# Weighing mutations in a minibinder against TM_1000

The target is the UPF0332 protein TM_1000 from Thermotoga maritima.

Target sequence: MNEKEKIIEYWRRRARECLDDAKLLLKNERLHSAVNRIYYALFYQVSALLLAKGLSFSKHSGVLAAFNREFVKTGKVNKELGKFYNRMFEHRKTGDYGELVEFEEENVKDWIRKAEGFLDAIEKLIEDLKRA

Starting binder sequence: GEGKKAAAIKVIKRVLAEAAEVAQAEAEANKEEVTANTMAVTMYEAMLPIKRAVEAEGVLQNSDEIGDIAYDYIMSIDAEGLDNYSELIEYLSQ

Co-folded model of the target and the binder:
């Protein structure tokens, strides 16, 4: 396994670990921390996808822009998944800067469900790129 | 509904144009290459200023709704067909 493939596999593993952490944090009523972990689950999975296409970025916004350009605009990823990633990106920013934002448990549950689907959809694309 | 969305888009366009002007000046000062991804980053990074401006003008108050409208608008821009910030600013100013 070459170095790029090792990094892709590491990020895919980190994505699933982050989502598992979000579920645990939700169980313990740690909603802001859960939202943070949801975002990073998506971020790691998208970063793995982009690296499978030979792309990497130093900024979170670079990852977002490239994902939108390469996968959402092209129809490879449906727009609702793109909106979901954008929304979690924004929630992470507001939560990290200590803004008074209260998340509802039912919304975090829904976001975890959507994140599962997001990771699965991106996983399939990564696997397709590896076979091409 | 439609009146509020149109009003929000007007604010969004103004904020994006302002962000693009700043980014243009910075790219010129630093002699940085401007690509479609560079311009897209500028627009997605303007999301917080967009939300603040739309909220401040009283157009909409729901942050996720504002974000979705802005996202849809940014996605509708054919950035690959724009060569530089000057073209992006002109597009946003129409």
């Amino acid at each position: 396994m070459n170095e790029k493939e090792k990094i892709i596999e590491y990020w895919r593993r980190r994505a699933r670990e982050c989502l598992d952490d979000a579920k645990l944090l939700l169980k313990n009523e740690r909603l802001h921390s859960a939202v943070n972990r949801i975002y990073y689950a998506l971020f790691y999975q998208v970063s793995a996808l982009l690296l499978a296409k030979g792309l990497s970025f130093s900024k979170h916004s670079g990852v977002l822009a490239a994902f939108n350009r390469e996968f959402v605009k092209t129809g490879k990823v449906n727009k609702e998944l793109g909106k979901f990633y954008n929304r979690m990106f924004e929630h992470r920013k507001t939560g990290d800067y200590g803004e008074l934002v209260e998340f509802e448990e039912e919304n975090v549950k829904d976001w975890i469900r959507k994140a599962e689907g997001f990771l699965d959809a991106i996983e399939k694309l990564i696997e397709d790129l590896k076979r091409a | 509904g439609e009146g509020k969305k149109a009003a929000a888009i007007k604010v969004i366009k103004r904020v994006l144009a302002e962000a693009a002007e700043v980014a243009q000046a910075e790219a010129e000062a630093n002699k940085e290459e401007v690509t479609a991804n560079t311009m897209a980053v500028t627009m997605y990074e303007a999301m917080l200023p967009i939300k603040r401006a739309v909220e401040a003008e009283g157009v909409l108050q729901n942050s996720d709704e504002i974000g979705d409208i802005a996202y849809d608008y940014i996605m509708s821009i054919d950035a690959e067909g724009l060569d530089n910030y000057s073209e992006l600013i002109e597009y946003l100013s129409q």

All structures and binding changes here are computer predictions, not laboratory measurements.

## Candidate 1: p.Asp68Glu

What happens when an acidic side chain on the binder's helix 3 grows by one carbon?

Result: p.Asp68Glu scores far below the starting design, which remains the baseline. Asp68 forms a salt bridge with target Arg87. Glutamate keeps the charge, yet the binder can no longer be placed reliably, suggesting that reach and geometry matter too.

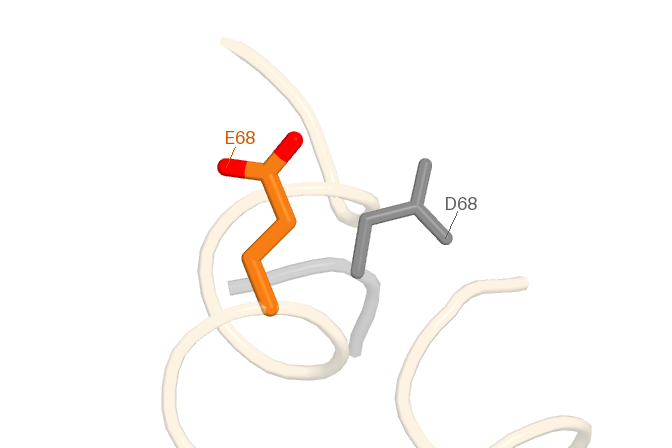
Close-up of p.Asp68Glu with the old binder overlaid on the new pose, old side chain gray and new orange; target residues, otherwise blue, are too distant to appear. Only one of the repeated predictions is pictured each time, with dashes for its possible hydrogen bonds; the description keeps to bonds found in a majority of the models.

## Candidate 2: p.Val41Leu and p.Met75Gln

How does the binder fare with a larger hydrophobic residue on helix 2 and an amide on helix 3?

Result: With p.Val41Leu and p.Met75Gln, predicted binding is greatly reduced. In the baseline, Val41 rests against target Ser61, and Met75 against target Asn68, Val72 and Lys73. The new complex is too uncertain to interpret, and either mutation could be responsible.

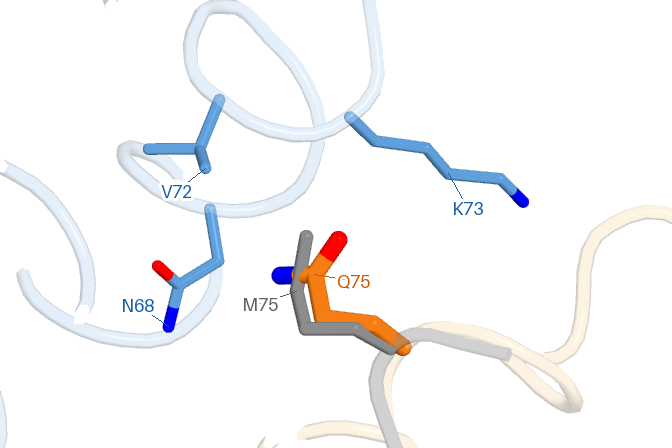
The binder's p.Met75Gln beside target Asn68, Val72 and Lys73.

## Candidate 3: p.Asp64Gln and p.Tyr71Gln

What if glutamine replaces both an acid and an aromatic residue on helix 3?

Result: The candidate carrying p.Asp64Gln and p.Tyr71Gln is expected to be a weaker binder. Position 64 touches target Arg87 either way. Tyr71 hydrogen-bonds to target Asn68 and lies across Gly82, Lys83 and Asn86; Gln71 bonds instead to the target's Gly82 backbone and Asn86. Hydrogen bonds to target Arg69 and Lys73 also disappear elsewhere, and the new contacts apparently do not compensate.

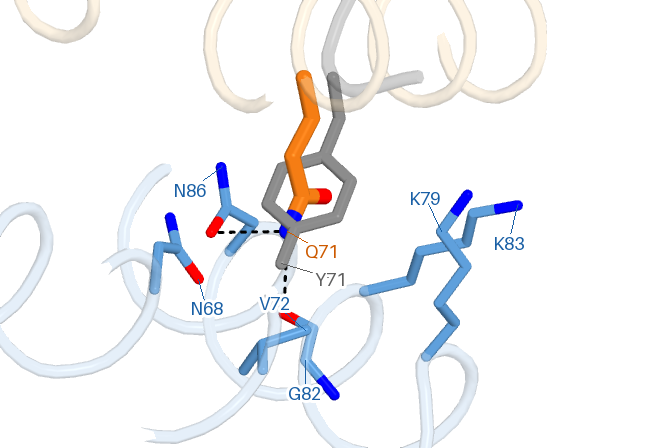
The binder's p.Tyr71Gln among target Asn68, Gly82, Lys83 and Asn86.

## Candidate 4: p.Tyr44Ala and p.Met47Asn

What follows from shortening two side chains on helix 2?

Result: Predicted affinity is lower with p.Tyr44Ala and p.Met47Asn. Tyr44 covers target Leu64 and Ala65 and hydrogen-bonds to target Asn68, whereas alanine hardly reaches the surface. Asn47 keeps methionine's contact with target Glu90 and adds hydrogen bonds to it and to target Asn86. Lost nonpolar packing plausibly outweighs those bonds, though the mutations are not tested separately.

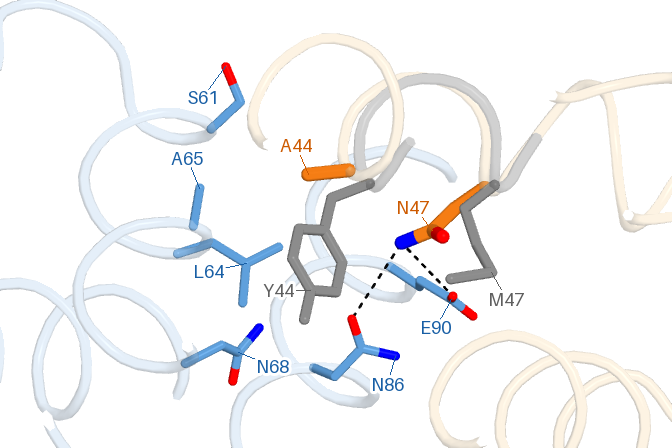
The binder's p.Tyr44Ala and p.Met47Asn with target Leu64, Ala65, Asn68, Asn86 and Glu90.

## Candidate 5: p.Tyr71Thr

How does a small, branched alcohol compare with the ring at binder position 71?

Result: p.Tyr71Thr leaves predicted binding essentially unchanged, so the baseline stays. Of tyrosine's partners, threonine retains only target Asn86. Backbone hydrogen bonds appear elsewhere, from binder Ala36 to target Arg69 and from binder Glu45 to target Lys93, and may offset the losses. The ring seems dispensable despite its broad footprint.

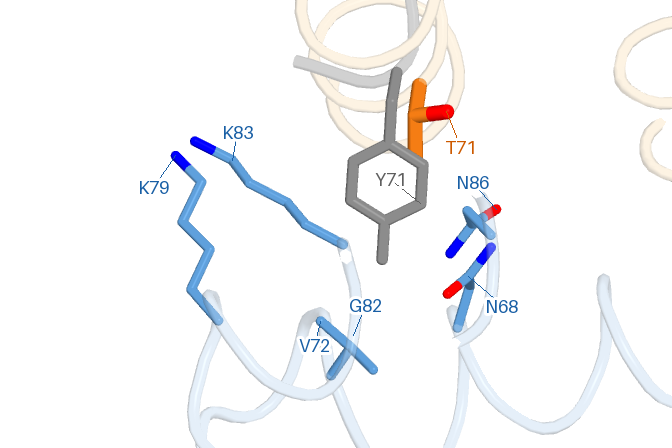
The binder's p.Tyr71Thr near target Asn68, Gly82, Lys83 and Asn86.

## Candidate 6: p.Met75Arg

What does a positive charge do at position 75 of helix 3?

Result: p.Met75Arg is far inferior by the score, and its placement on the target is uncertain. Methionine lies against target Val72 and Lys73, so arginine may be poorly suited to a partly nonpolar site that already carries positive charge.

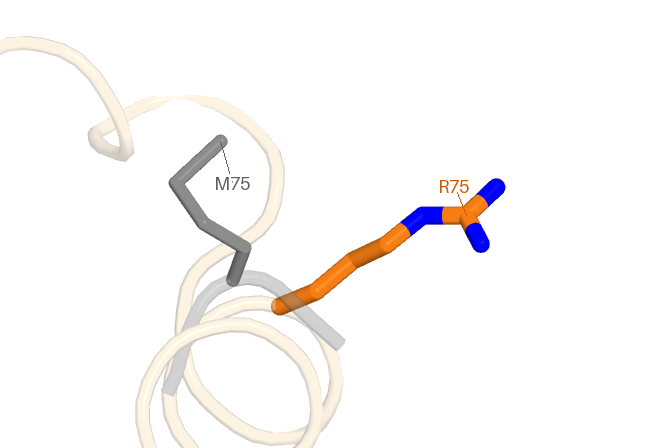
Close-up of p.Met75Arg with the old binder overlaid on the new pose and no target residue near enough to draw.

## Candidate 7: p.Leu48Ser

What if a leucine on helix 2 gives way to a small polar residue?

Result: p.Leu48Ser scores slightly above the baseline and replaces it. Leucine only grazes target Glu90, while serine hydrogen-bonds to it, and a hydroxyl is plausibly the better neighbor for a carboxylate. The backbone hydrogen bond to target Lys73 also moves from binder Ile77 to Asp78.

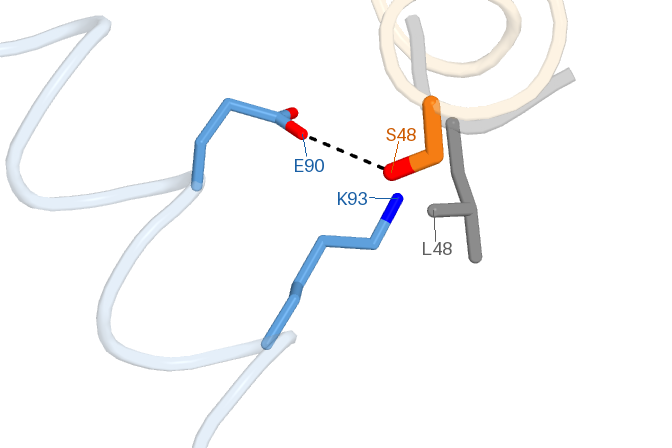
The binder's p.Leu48Ser with target Glu90 and Lys93.

## Candidate 8: p.Asp72Gln

How does the design respond to a neutral amide at position 72 of helix 3?

Result: Predicted binding is reduced by p.Asp72Gln. Aspartate forms salt bridges with target Lys79 and Lys83, whereas glutamine merely brushes the latter. Salt bridges gained on helix 2 do not rescue the candidate, suggesting that this lysine pair favors a negative partner.

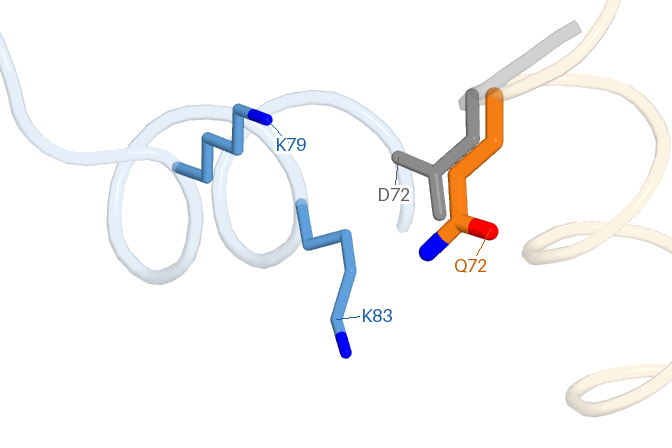
The binder's p.Asp72Gln with target Lys79 and Lys83.

## Candidate 9: p.Met75Trp and p.Ala79Tyr

What comes of adding aromatic rings to helix 3 and the following loop?

Result: Together, p.Met75Trp and p.Ala79Tyr score about level with the baseline and are not kept. Trp75 trades target Val72 for Lys79 while staying against target Lys73. Tyr79 reaches target Arg69, which alanine does not, but binder Tyr44 loses its hydrogen bond to target Asn68. Gains and losses may cancel.

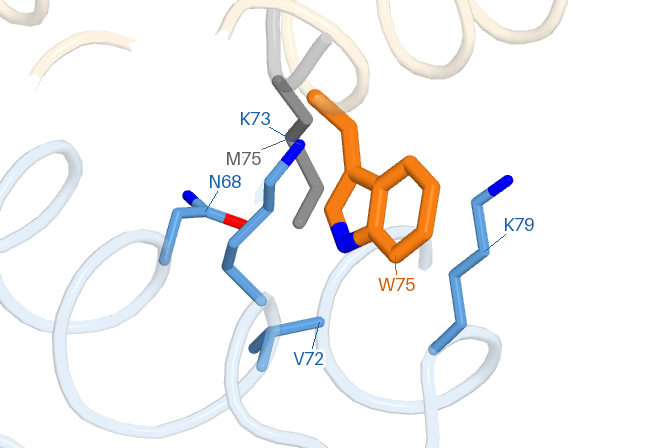
The binder's p.Met75Trp among target Asn68, Val72, Lys73 and Lys79.

## Candidate 10: p.Ala40Met and p.Met75Gln

What if helix 2 gains a methionine while helix 3 exchanges one for glutamine?

Result: The pairing of p.Ala40Met and p.Met75Gln is inferior by the score. Met40 settles against target Arg69, which alanine scarcely reaches. Gln75 meets target Asn68 but leaves target Val72. Both candidates containing Gln75 fall behind, hinting that a polar group is unwelcome here, although neither isolates it.

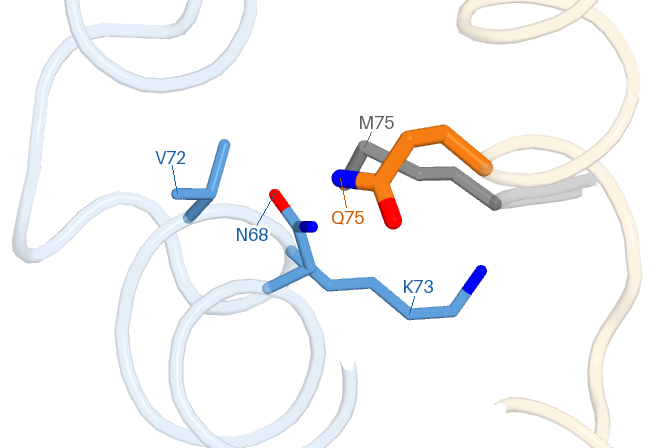
The binder's p.Met75Gln with target Asn68, Val72 and Lys73.

## Candidate 11: p.Tyr44Leu and p.Ala79Val

How do branched hydrophobic residues fare at position 44 of helix 2 and position 79 of the loop?

Result: Predicted affinity is higher with p.Tyr44Leu and p.Ala79Val, and both join the baseline. Leu44 gives up target Asn68 but, unlike alanine, still covers target Leu64 and Ala65, so nonpolar bulk may be what this position needs. Val79 leans on target Arg69, which also gains contact with binder Ala40 and a salt bridge with binder Glu80. Either mutation could supply the benefit.

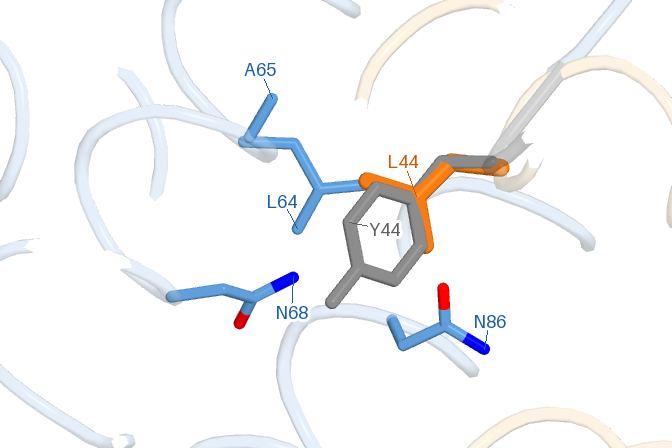
The binder's p.Tyr44Leu with target Leu64, Ala65, Asn68 and Asn86.

## Candidate 12: p.Met75Leu and p.Val79Ala

What happens with leucine at binder position 75 and alanine back at 79?

Result: With p.Met75Leu and p.Val79Ala, the design scores below the baseline. Leu75 keeps target Asn68 but exchanges target Val72 and Lys73 for Lys79. Ala79 loses target Arg69, as does binder Ala40. The cost could lie in leucine's branched shape, the thinner packing around that arginine, or both.

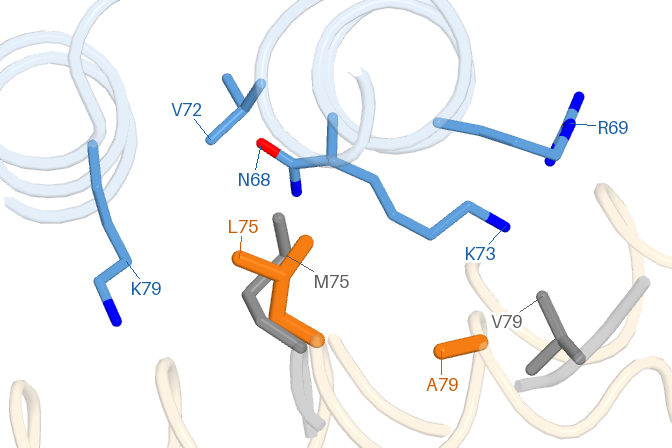
The binder's p.Met75Leu and p.Val79Ala with target Asn68, Arg69, Val72, Lys73 and Lys79.

## Candidate 13: p.Ser48Gln and p.Tyr71His

What about a longer polar residue on helix 2 and a smaller ring on helix 3?

Result: The candidate with p.Ser48Gln and p.Tyr71His is expected to be a much weaker binder. Gln48 hydrogen-bonds to target Glu90, which Ser48 only skims in this baseline. His71 preserves the bond to target Asn68 but loses target Gly82 and Lys83, and binder Asn37 loses packing against target Ala65 and Ala66. Since threonine is tolerated at 71 in the starting design, lost ring contacts do not readily explain so large a drop.

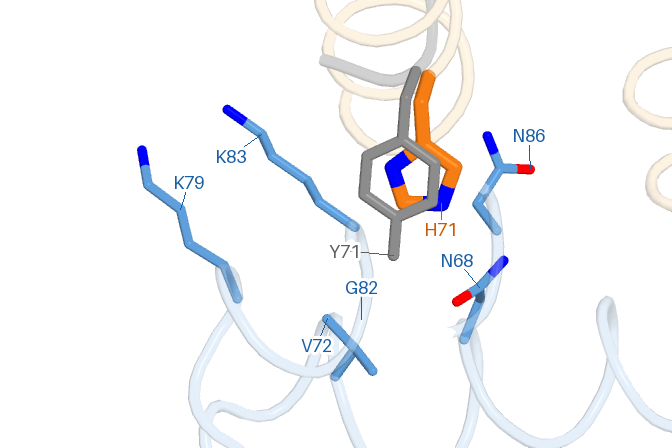
The binder's p.Tyr71His near target Asn68, Gly82, Lys83 and Asn86.

## Candidate 14: p.Glu55Lys and p.Ile77Val

What is the effect of reversing a charge on helix 2 and trimming a loop residue?

Result: Predicted binding is improved by p.Glu55Lys and p.Ile77Val, and both are carried forward. Position 55 has no consistent target contact before or after, and position 77 keeps its backbone hydrogen bond to target Lys73. Elsewhere, binder Lys51 gains a salt bridge to target Glu90, while binder Asp64 loses one to target Arg87. The benefit may be indirect, as the mutated residues' own contacts do not explain it.

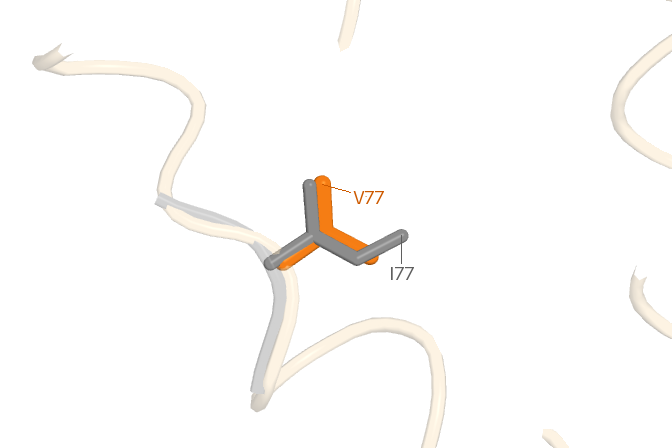
The binder's p.Ile77Val, with no target residue close enough to show.

## Candidate 15: p.Gln24Ala and p.Lys51Arg

What if alanine enters helix 1 while one basic residue replaces another on helix 2?

Result: Predicted affinity is about the same with p.Gln24Ala and p.Lys51Arg, and the baseline stands. Neither residue at 24 holds a contact with the target, and Arg51 preserves the salt bridge to target Glu90, suggesting that either positive group serves.

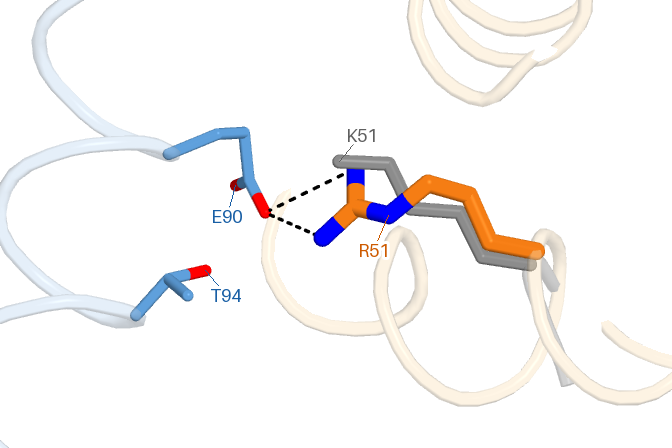
The binder's p.Lys51Arg with target Glu90 and Thr94.

## The final design and what the predictions favor

Candidate 14 ranks highest in the series and scores far above the start. It carries p.Tyr44Leu, p.Leu48Ser, p.Glu55Lys, p.Ile77Val and p.Ala79Val.

Final binder sequence: GEGKKAAAIKVIKRVLAEAAEVAQAEAEANKEEVTANTMAVTMLEAMSPIKRAVKAEGVLQNSDEIGDIAYDYIMSVDVEGLDNYSELIEYLSQ

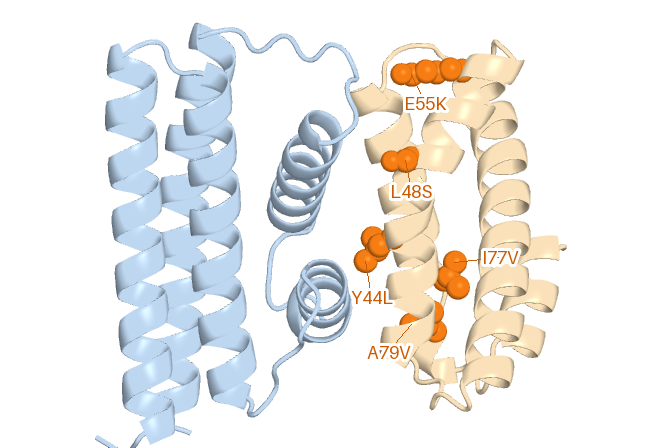
The whole final complex, with the target pale blue, the binder pale orange and side chains that differ from the start as orange spheres.

On helix 2, the predictions favor a substantial nonpolar side chain at 44, such as leucine, over target Leu64 and Ala65. Polar contacts flank it: Asn37 with target Arg69, Glu45 with target Lys59 and Ser61, and lysine or arginine at 51 with target Glu90. Serine at 48 has a slight edge over leucine.

On helix 3, they favor aspartate at 68 for target Arg87, aspartate at 72 for target Lys79 and Lys83, and methionine at 75 against target Val72 and Lys73. Position 71 accepts tyrosine or, in the starting design, threonine. In the loop, the preferred design sets Val79 and Glu80 against target Arg69 and bonds the backbone of 77 to target Lys73. Leu44 with Val79, and Lys55 with Val77, are supported only as pairs.

The clearest things to avoid are glutamate at 68, glutamine at 72 and arginine at 75. Alanine at 44, glutamine or histidine at 71, and glutamine or leucine at 75 also accompany reduced predicted binding, though always alongside another mutation.